# Nanobody variants against the Spaetzle domain of Spaetzle 3

This site on the Spaetzle domain of Drosophila melanogaster protein spaetzle 3 poses a mixed chemical problem. Built mostly from β-strands, it places aromatic rings among lysines, an arginine and a glutamate. A binder has to cover nonpolar surface while compensating any polar groups it removes from water.

Target sequence: ACESKIEIVTPYWASNSAGKIRAIVNTQHFEQAIHQEVCSNTQTPRCEGECGCEQKYKWHRLLAYDPDNDCKGIFMDWFLFPSCCVCRC

Starting nanobody (VHH) sequence: EVQLVESGGGVVQPGGSLRLSCAASGFTFEDYIMYWYRQAAGIERELIASIGFDGSTYYVDSVKGRFTISRDNSENTMYLQMNSLRAEDTGLYYCASIYFDELGDDDADLYWGQGTLVTVSS

Modelled complex:
Amino acid sequence: ACESKIEIVTPYWASNSAGKIRAIVNTQHFEQAIHQEVCSNTQTPRCEGECGCEQKYKWHRLLAYDPDNDCKGIFMDWFLFPSCCVCRC
Amino acid sequence: EVQLVESGGGVVQPGGSLRLSCAASGFTFEDYIMYWYRQAAGIERELIASIGFDGSTYYVDSVKGRFTISRDNSENTMYLQMNSLRAEDTGLYYCASIYFDELGDDDADLYWGQGTLVTVSS
């Protein structure tokens, strides 16, 4: 019903579950890739009028560090990424 | 039914202050991450501040030091204290919320309020 783009991303930073910005661990030999699905349009022929295409999200657990205090080392944290696109009326 | 209702917007002179409120209902407020976004005319909404369920805060550089986000879980309300307002702060201010799922196995909806208008003009 709604058009979307499925892509693989390797994010460099993101907001965690508490709203804090974290740097995401990615190295030449260790990448934390996310499959995400991003809505392409707010409406389509099959999702129009009082309906619209809505972006849904999913939490992913990734290795991260605090860019403002790297003395804390590397830890697992939760991050939000686009997961699917649904028609909601 | 999830509802977010913003209030506190208005007209203010440069250098002035406003306090925005976002009253939430229909969900367990303390389990949600809360956000403030703003939208200037002709521009897409931009995140300006966020507050986690543990009270941890984040601000974009353009508002850091001037805006303070807070939440009162007993009143199901989030606030944005805006000081030292500038003309570029003019816009429609939205609160938003999303549920944190510790198991990470369900998709989540991002909920939005209707917005409250802030106008900074001399």

All structures here are predicted, and each effect comes from a computed assessment of the interface rather than a measurement. Numbering is sequential along each chain and follows no antibody scheme. The starting design cannot be placed reliably on the target.

## Design 1

The CDR3 substitutions I98T, Y99D, F100N and D101A in the binder are predicted to weaken binding. They remove two aromatic rings, but with neither version reliably placed, contacts cannot explain the loss.

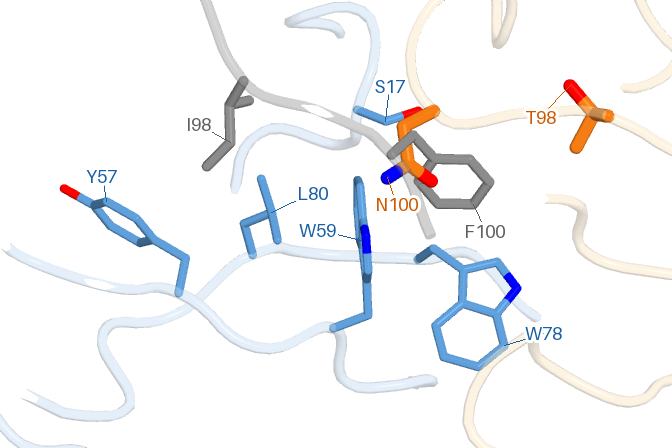
F100N and I98T, with old side chains gray, new ones orange, and target Ser17, Tyr57, Trp59, Trp78 and Leu80 blue. Only one of the repeated predictions is pictured each time, with dashes for its possible hydrogen bonds; the description keeps to bonds found in a majority of the models.

## Design 2

The I33S, S50D, D101W and D107W variant has a lower predicted affinity than the start. The changes span all three CDRs, and the binding geometry remains too uncertain to interpret. The start is still the best design so far.

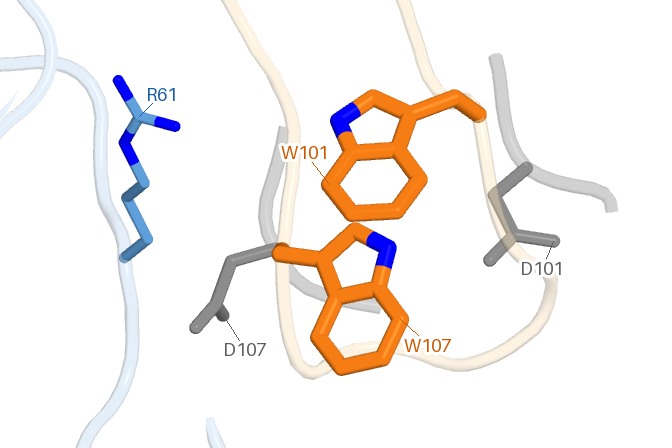
D107W and D101W with target Arg61, the old binder laid onto the new pose.

## Design 3

With A108V in CDR3, the modelled association improves greatly. A defined complex appears, in which binder Val108 rests against target Tyr57 and shares a backbone-to-backbone hydrogen bond with it. Alanine has the same backbone groups, so valine plausibly helps through its larger nonpolar surface and its preference for an extended, strand-like shape. A108V is carried forward.

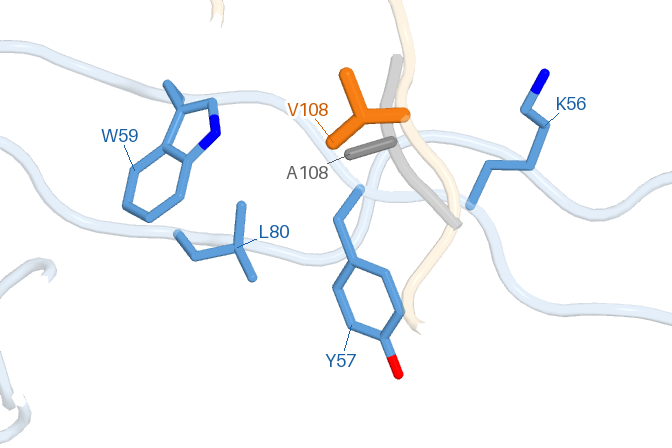
A108V with target Lys56, Tyr57, Trp59 and Leu80.

## Design 4

Here D31N, I98T, L103S and L110Y are evaluated, and the result is predicted to bind about as tightly as design 3. In CDR3, Thr98 keeps isoleucine's contact with target Trp59 but loses target Leu80, while Tyr110 reaches both Tyr57 and Leu80 where leucine met only Tyr57. Binder Ser103 grazes target Trp78, binder Ile33 gains target Ser17, and position 31 stays unengaged. Gains and losses may cancel, and the set is not kept.

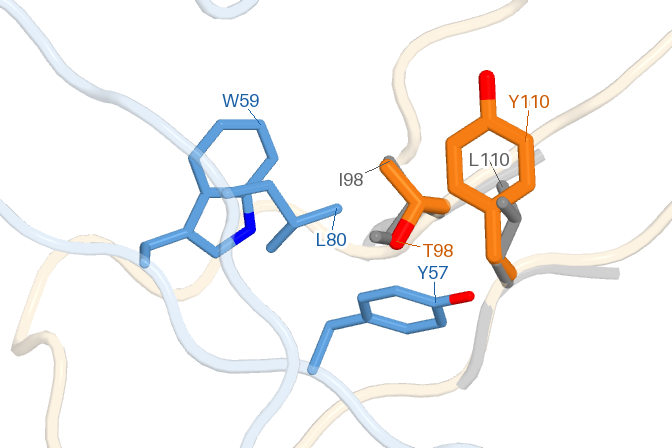
I98T and L110Y with target Tyr57, Trp59 and Leu80.

## Design 5

The CDR3 substitution D109W weakens predicted binding. Binder Asp109 forms salt bridges with target Lys56 and Arg88, despite lying near the like charge of Glu54. Tryptophan spreads over those three residues plus Gln55 and Val86, but the added surface apparently does not repay the lost charge pairing. Elsewhere, binder Tyr35 loses its hydrogen bond to target Ser17, and binder Ser50 switches its bond from target Ala18 to Gly19. Asp109 stays.

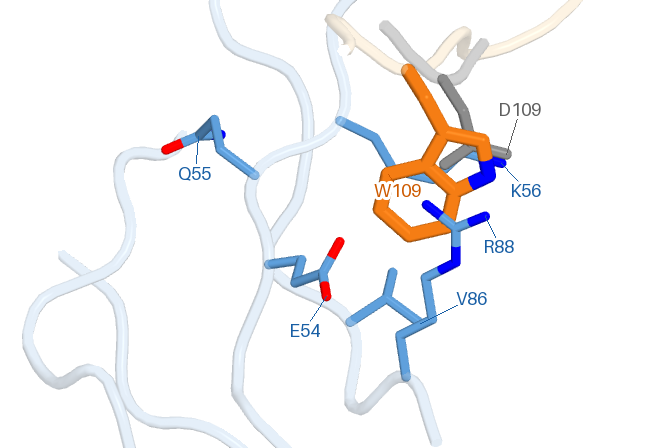
D109W with target Glu54, Gln55, Lys56, Val86 and Arg88.

## Design 6

The I98T, L103S, D106E and L110Y variant's computed affinity is higher than that of design 3. Binder Tyr110 again spans target Tyr57 and Leu80, while the smaller Thr98 only skims target Trp59 and Leu80. The Ser103 and Ile33 contacts of design 4 recur, and binder Glu106, like the aspartate before it, brushes target Tyr57 and Lys58.

This set differs from design 4 only in carrying D106E instead of D31N, and the contacts do not explain its advantage. All four substitutions are carried forward.

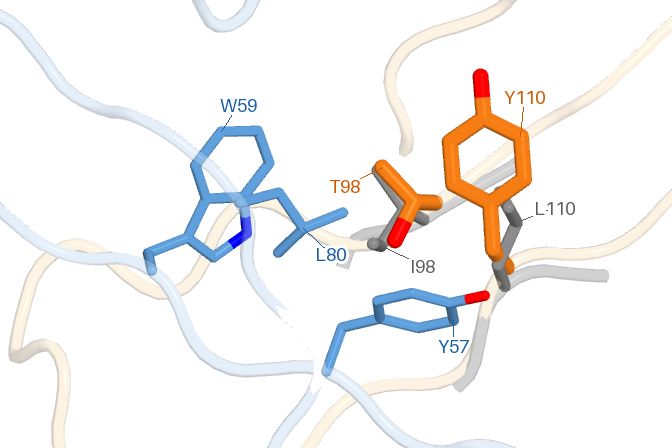
I98T and L110Y beside target Tyr57, Trp59 and Leu80.

## Design 7

With D109Q, the predicted association deteriorates sharply. Neutral glutamine hydrogen-bonds to target Glu54 and Lys56, relieving the like-charge approach but giving up both salt bridges. Together with D109W, this suggests that the negative charge at binder position 109 is worth more than the repulsion it incurs. The substitution is dropped.

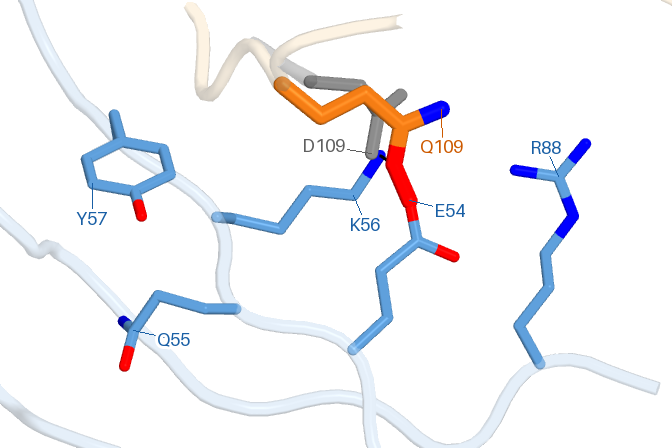
D109Q with target Glu54, Lys56 and Arg88.

## Design 8

Under evaluation is F29I, which gives a binder expected to be about as tight as design 6. Neither side chain at this CDR1 position holds a lasting contact with the target, and both are hydrophobic. Phe29 is retained.

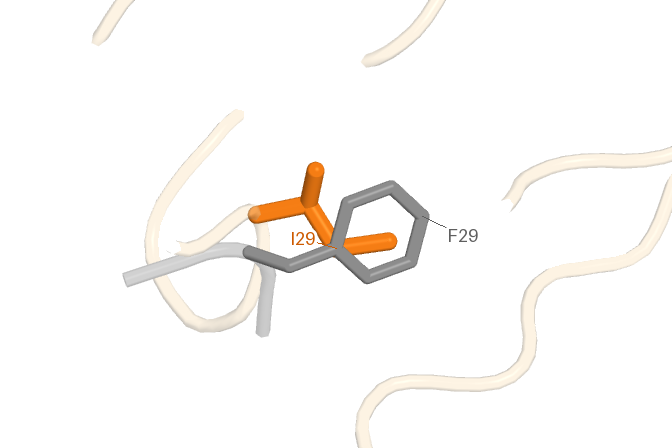
F29I, with no target residue close enough to draw.

## Design 9

Together, T98W, F100W, E102D and D105W in the binder's CDR3 greatly weaken modelled binding. Beforehand, binder Phe100 lies against target Trp59 and Trp78, and the other three positions make glancing contacts. Afterwards the nanobody has no dependable placement. Three new indole rings may crowd the loop, though no single change can be blamed, and none is kept.

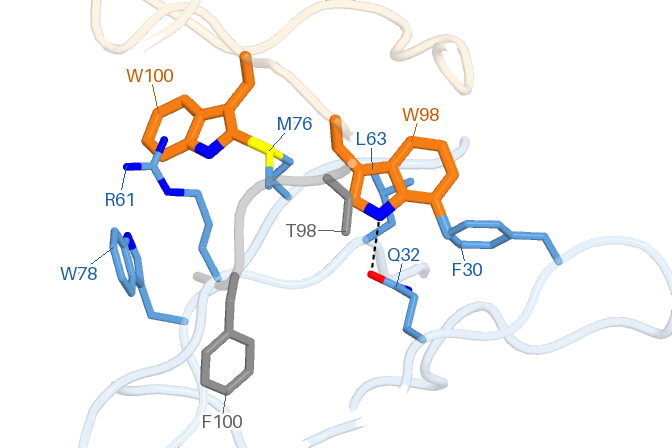
F100W and T98W with target Phe30, Gln32, Arg61, Leu63, Met76 and Trp78, the old binder laid onto the new pose.

## Design 10

The D31N variant's predicted affinity is about the same as that of design 6. This CDR1 position makes no stable target contact in either form, although binder Thr98 settles more firmly against target Leu80. The neutral result hints that D106E is what separates designs 4 and 6. D31N is not adopted.

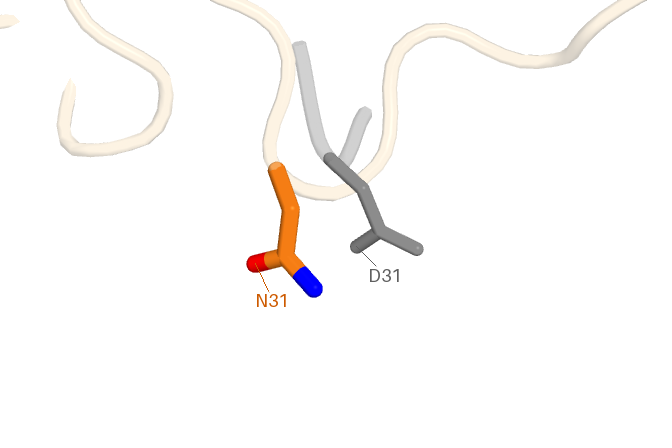
D31N, with no target residue within drawing range.

## Design 11

With F53A in CDR2, the computed association improves. Neither phenylalanine nor alanine consistently meets the target, so contacts leave the gain unexplained. An indirect effect on loop shape is possible. F53A is carried forward, making this the best design so far.

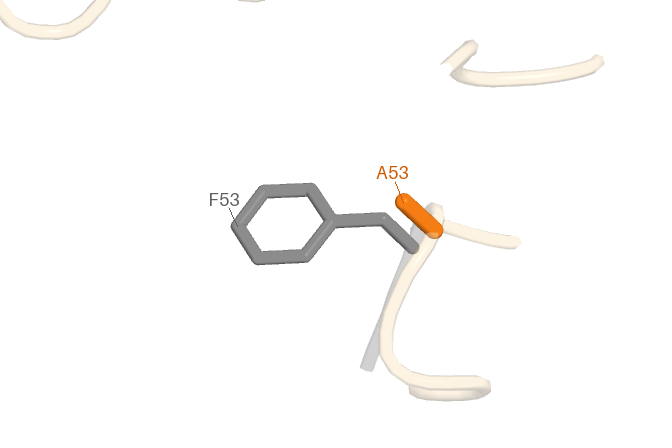
F53A, with no target residue near enough to show.

## Design 12

Next come I33V, S56I, T98V and S103A, which yield a far looser predicted binder than design 11. In that design, binder Ile33 of CDR1 sits against target Ser17, Thr98 and Ser103 make light contacts, and Ser56 of CDR2 makes no lasting one. The variant loses its defined position, so modest changes can apparently be costly in combination. The set is discarded.

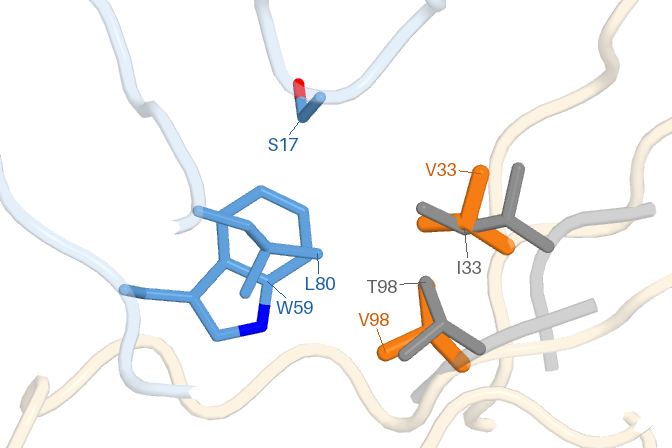
T98V and I33V with target Ser17, Trp59 and Leu80.

## Design 13

At the end of CDR3, Y111E is predicted to weaken binding severely. Binder Tyr111 has no persistent target contact, yet with glutamate the complex becomes uncertain. The ring may support the loop that presents the neighbouring interface residues, or the added charge may disturb an already acidic CDR3. Tyr111 stays.

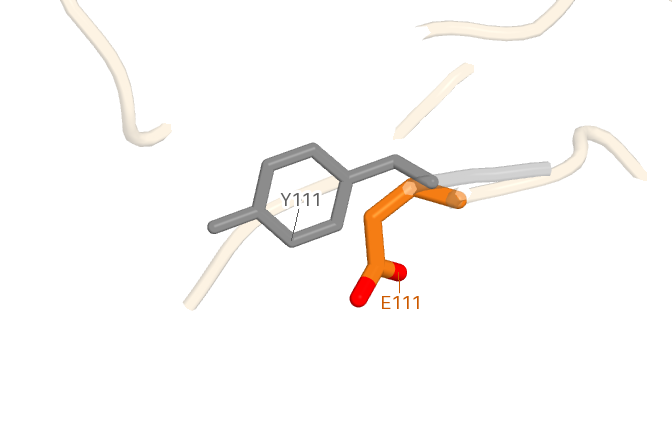
Y111E, the old binder laid onto the new pose, with no target residue close enough to draw.

## Design 14

The Y58P, F100L, D101F and G104F variant's expected affinity is far below that of design 11. There, binder Tyr58 of CDR2 covers target Ala18 and Lys20, and binder Phe100 meets target Ser17, Trp59 and Trp78, while Asp101 and Gly104 skim the same tryptophans. No reliable arrangement survives the changes. Lost aromatic packing and reduced backbone freedom are both plausible causes, and the set is dropped.

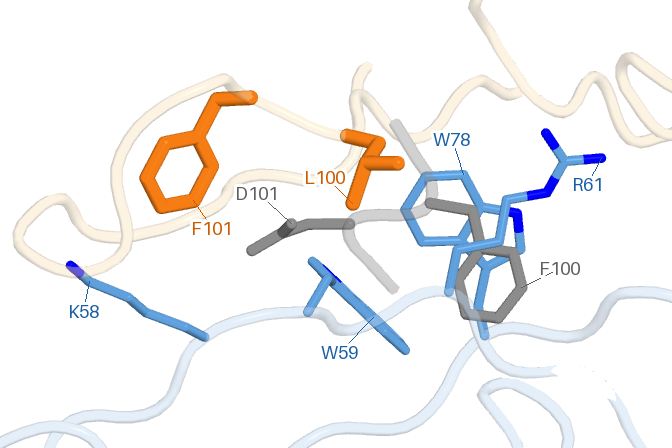
F100L and D101F with target Lys58, Trp59, Arg61 and Trp78, the old binder laid onto the new pose.

## Design 15

With V108P, the modelled association deteriorates drastically. Valine pairs its backbone with target Tyr57, whereas the proline variant cannot be placed with confidence. Proline lacks an amide hydrogen and constrains the chain, which probably prevents strand-like pairing. Val108 is retained.

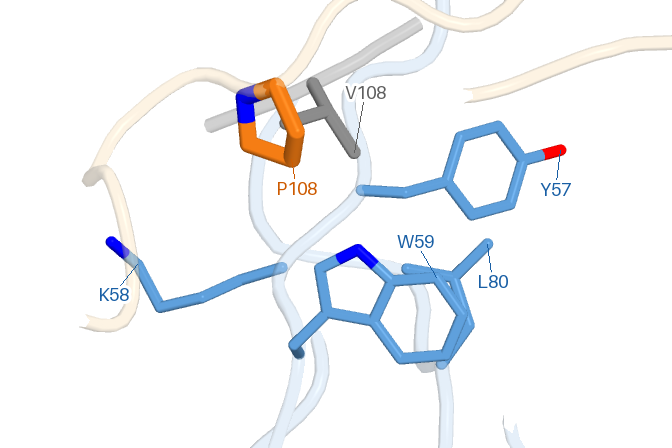
V108P with target Tyr57, Lys58, Trp59 and Leu80.

## Design 16

The combination evaluated is Y35V, F100V, D107R and V108D, and it is predicted to bind far more loosely than design 11. Before the change, binder Asp107 forms a salt bridge with target Lys58, hydrogen-bonds to Ser83 and lies against Lys56 and Cys84. Binder Tyr35 bonds to the backbone of target Ser17.

The variant has no settled geometry and is set aside. Arginine beside two target lysines is probably unfavourable, but all four substitutions alter interface residues and their effects cannot be separated.

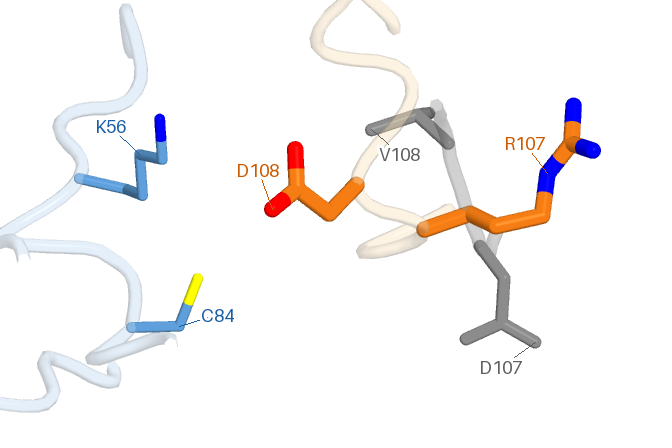
D107R and V108D with target Lys56 and Cys84.

## Design 17

The E102W variant's computed affinity roughly matches that of design 11. Glutamate and tryptophan both just graze target Trp78, suggesting that this CDR3 position sits at a tolerant rim. The substitution is not kept.

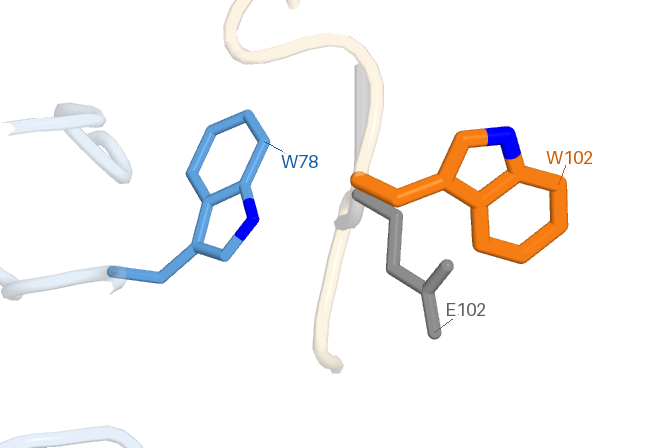
E102W with target Trp78.

## Design 18

With D105Y, the predicted association seems to hold. Either side chain makes only marginal contact with target Lys58, so this CDR3 charge appears dispensable. Design 11 remains the best design so far.

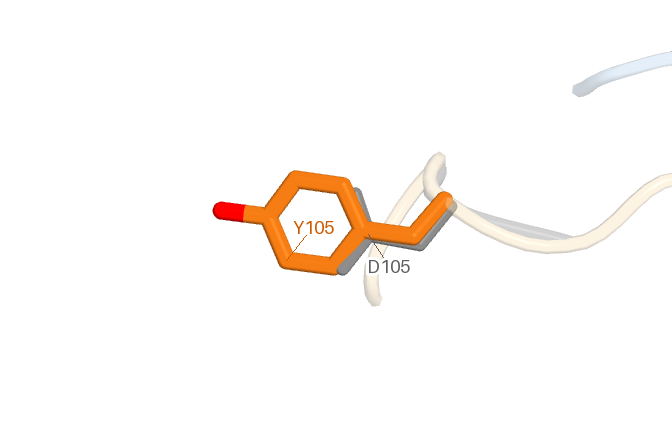
D105Y, with no target residue near enough to be drawn.

## Design 19

The CDR3 substitution Y99I greatly weakens predicted binding. The backbone at this position keeps its hydrogen bond to target Trp59, but binder Ile33 and Phe100 both lose target Ser17, and binder Asp107 trades its salt bridge with target Lys58 for simple contact. The tyrosine side chain may therefore act by positioning other binder residues. It is retained.

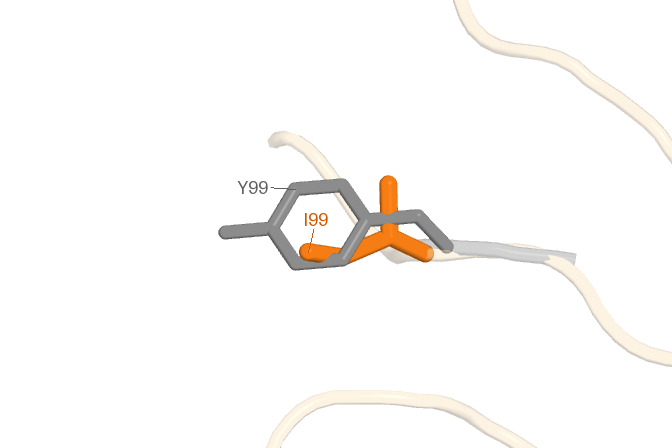
Y99I, with no target residue close enough to show.

## The best design and what this target wants

Design 11 ranks highest, carrying F53A, I98T, L103S, D106E, A108V and L110Y. Its predicted binding is far better than that of the start, and its interface is modelled with moderate confidence.

Final sequence: EVQLVESGGGVVQPGGSLRLSCAASGFTFEDYIMYWYRQAAGIERELIASIGADGSTYYVDSVKGRFTISRDNSENTMYLQMNSLRAEDTGLYYCASTYFDESGDEDVDYYWGQGTLVTVSS

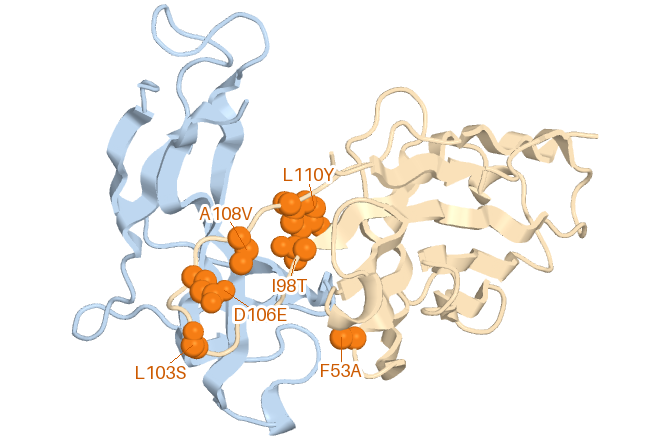
The whole final complex, with the target pale blue, the binder pale orange and side chains that differ from the start as orange spheres.

The predictions favor a CDR3 that pairs with the target strand at Tyr57. At binder position 108, the β-branched valine does far better than alanine or proline. On either side, Asp107 pairs with target Lys58, and Asp109 with target Lys56 and Arg88. The case for an acid is clearest at 109, where both neutral replacements rank lower.

Aromatic binder residues supply much of the remaining interface. Phe100 meets target Trp59 and Trp78, and Tyr110 covers target Tyr57 and Leu80. Binder Tyr35 and Tyr58, with Ile33, Leu47 and Ser50, hold the target segment from Ser17 to Lys20, although no single substitution tests any of these roles.

The predictions argue against proline at binder position 108, loss of charge at 109, and replacing Tyr99 with isoleucine or Tyr111 with glutamate, as both rings seem to support the interface indirectly. Sets that add several bulky residues to CDR3 also fare poorly, whereas positions 102 and 105 each accept an aromatic side chain with little predicted change.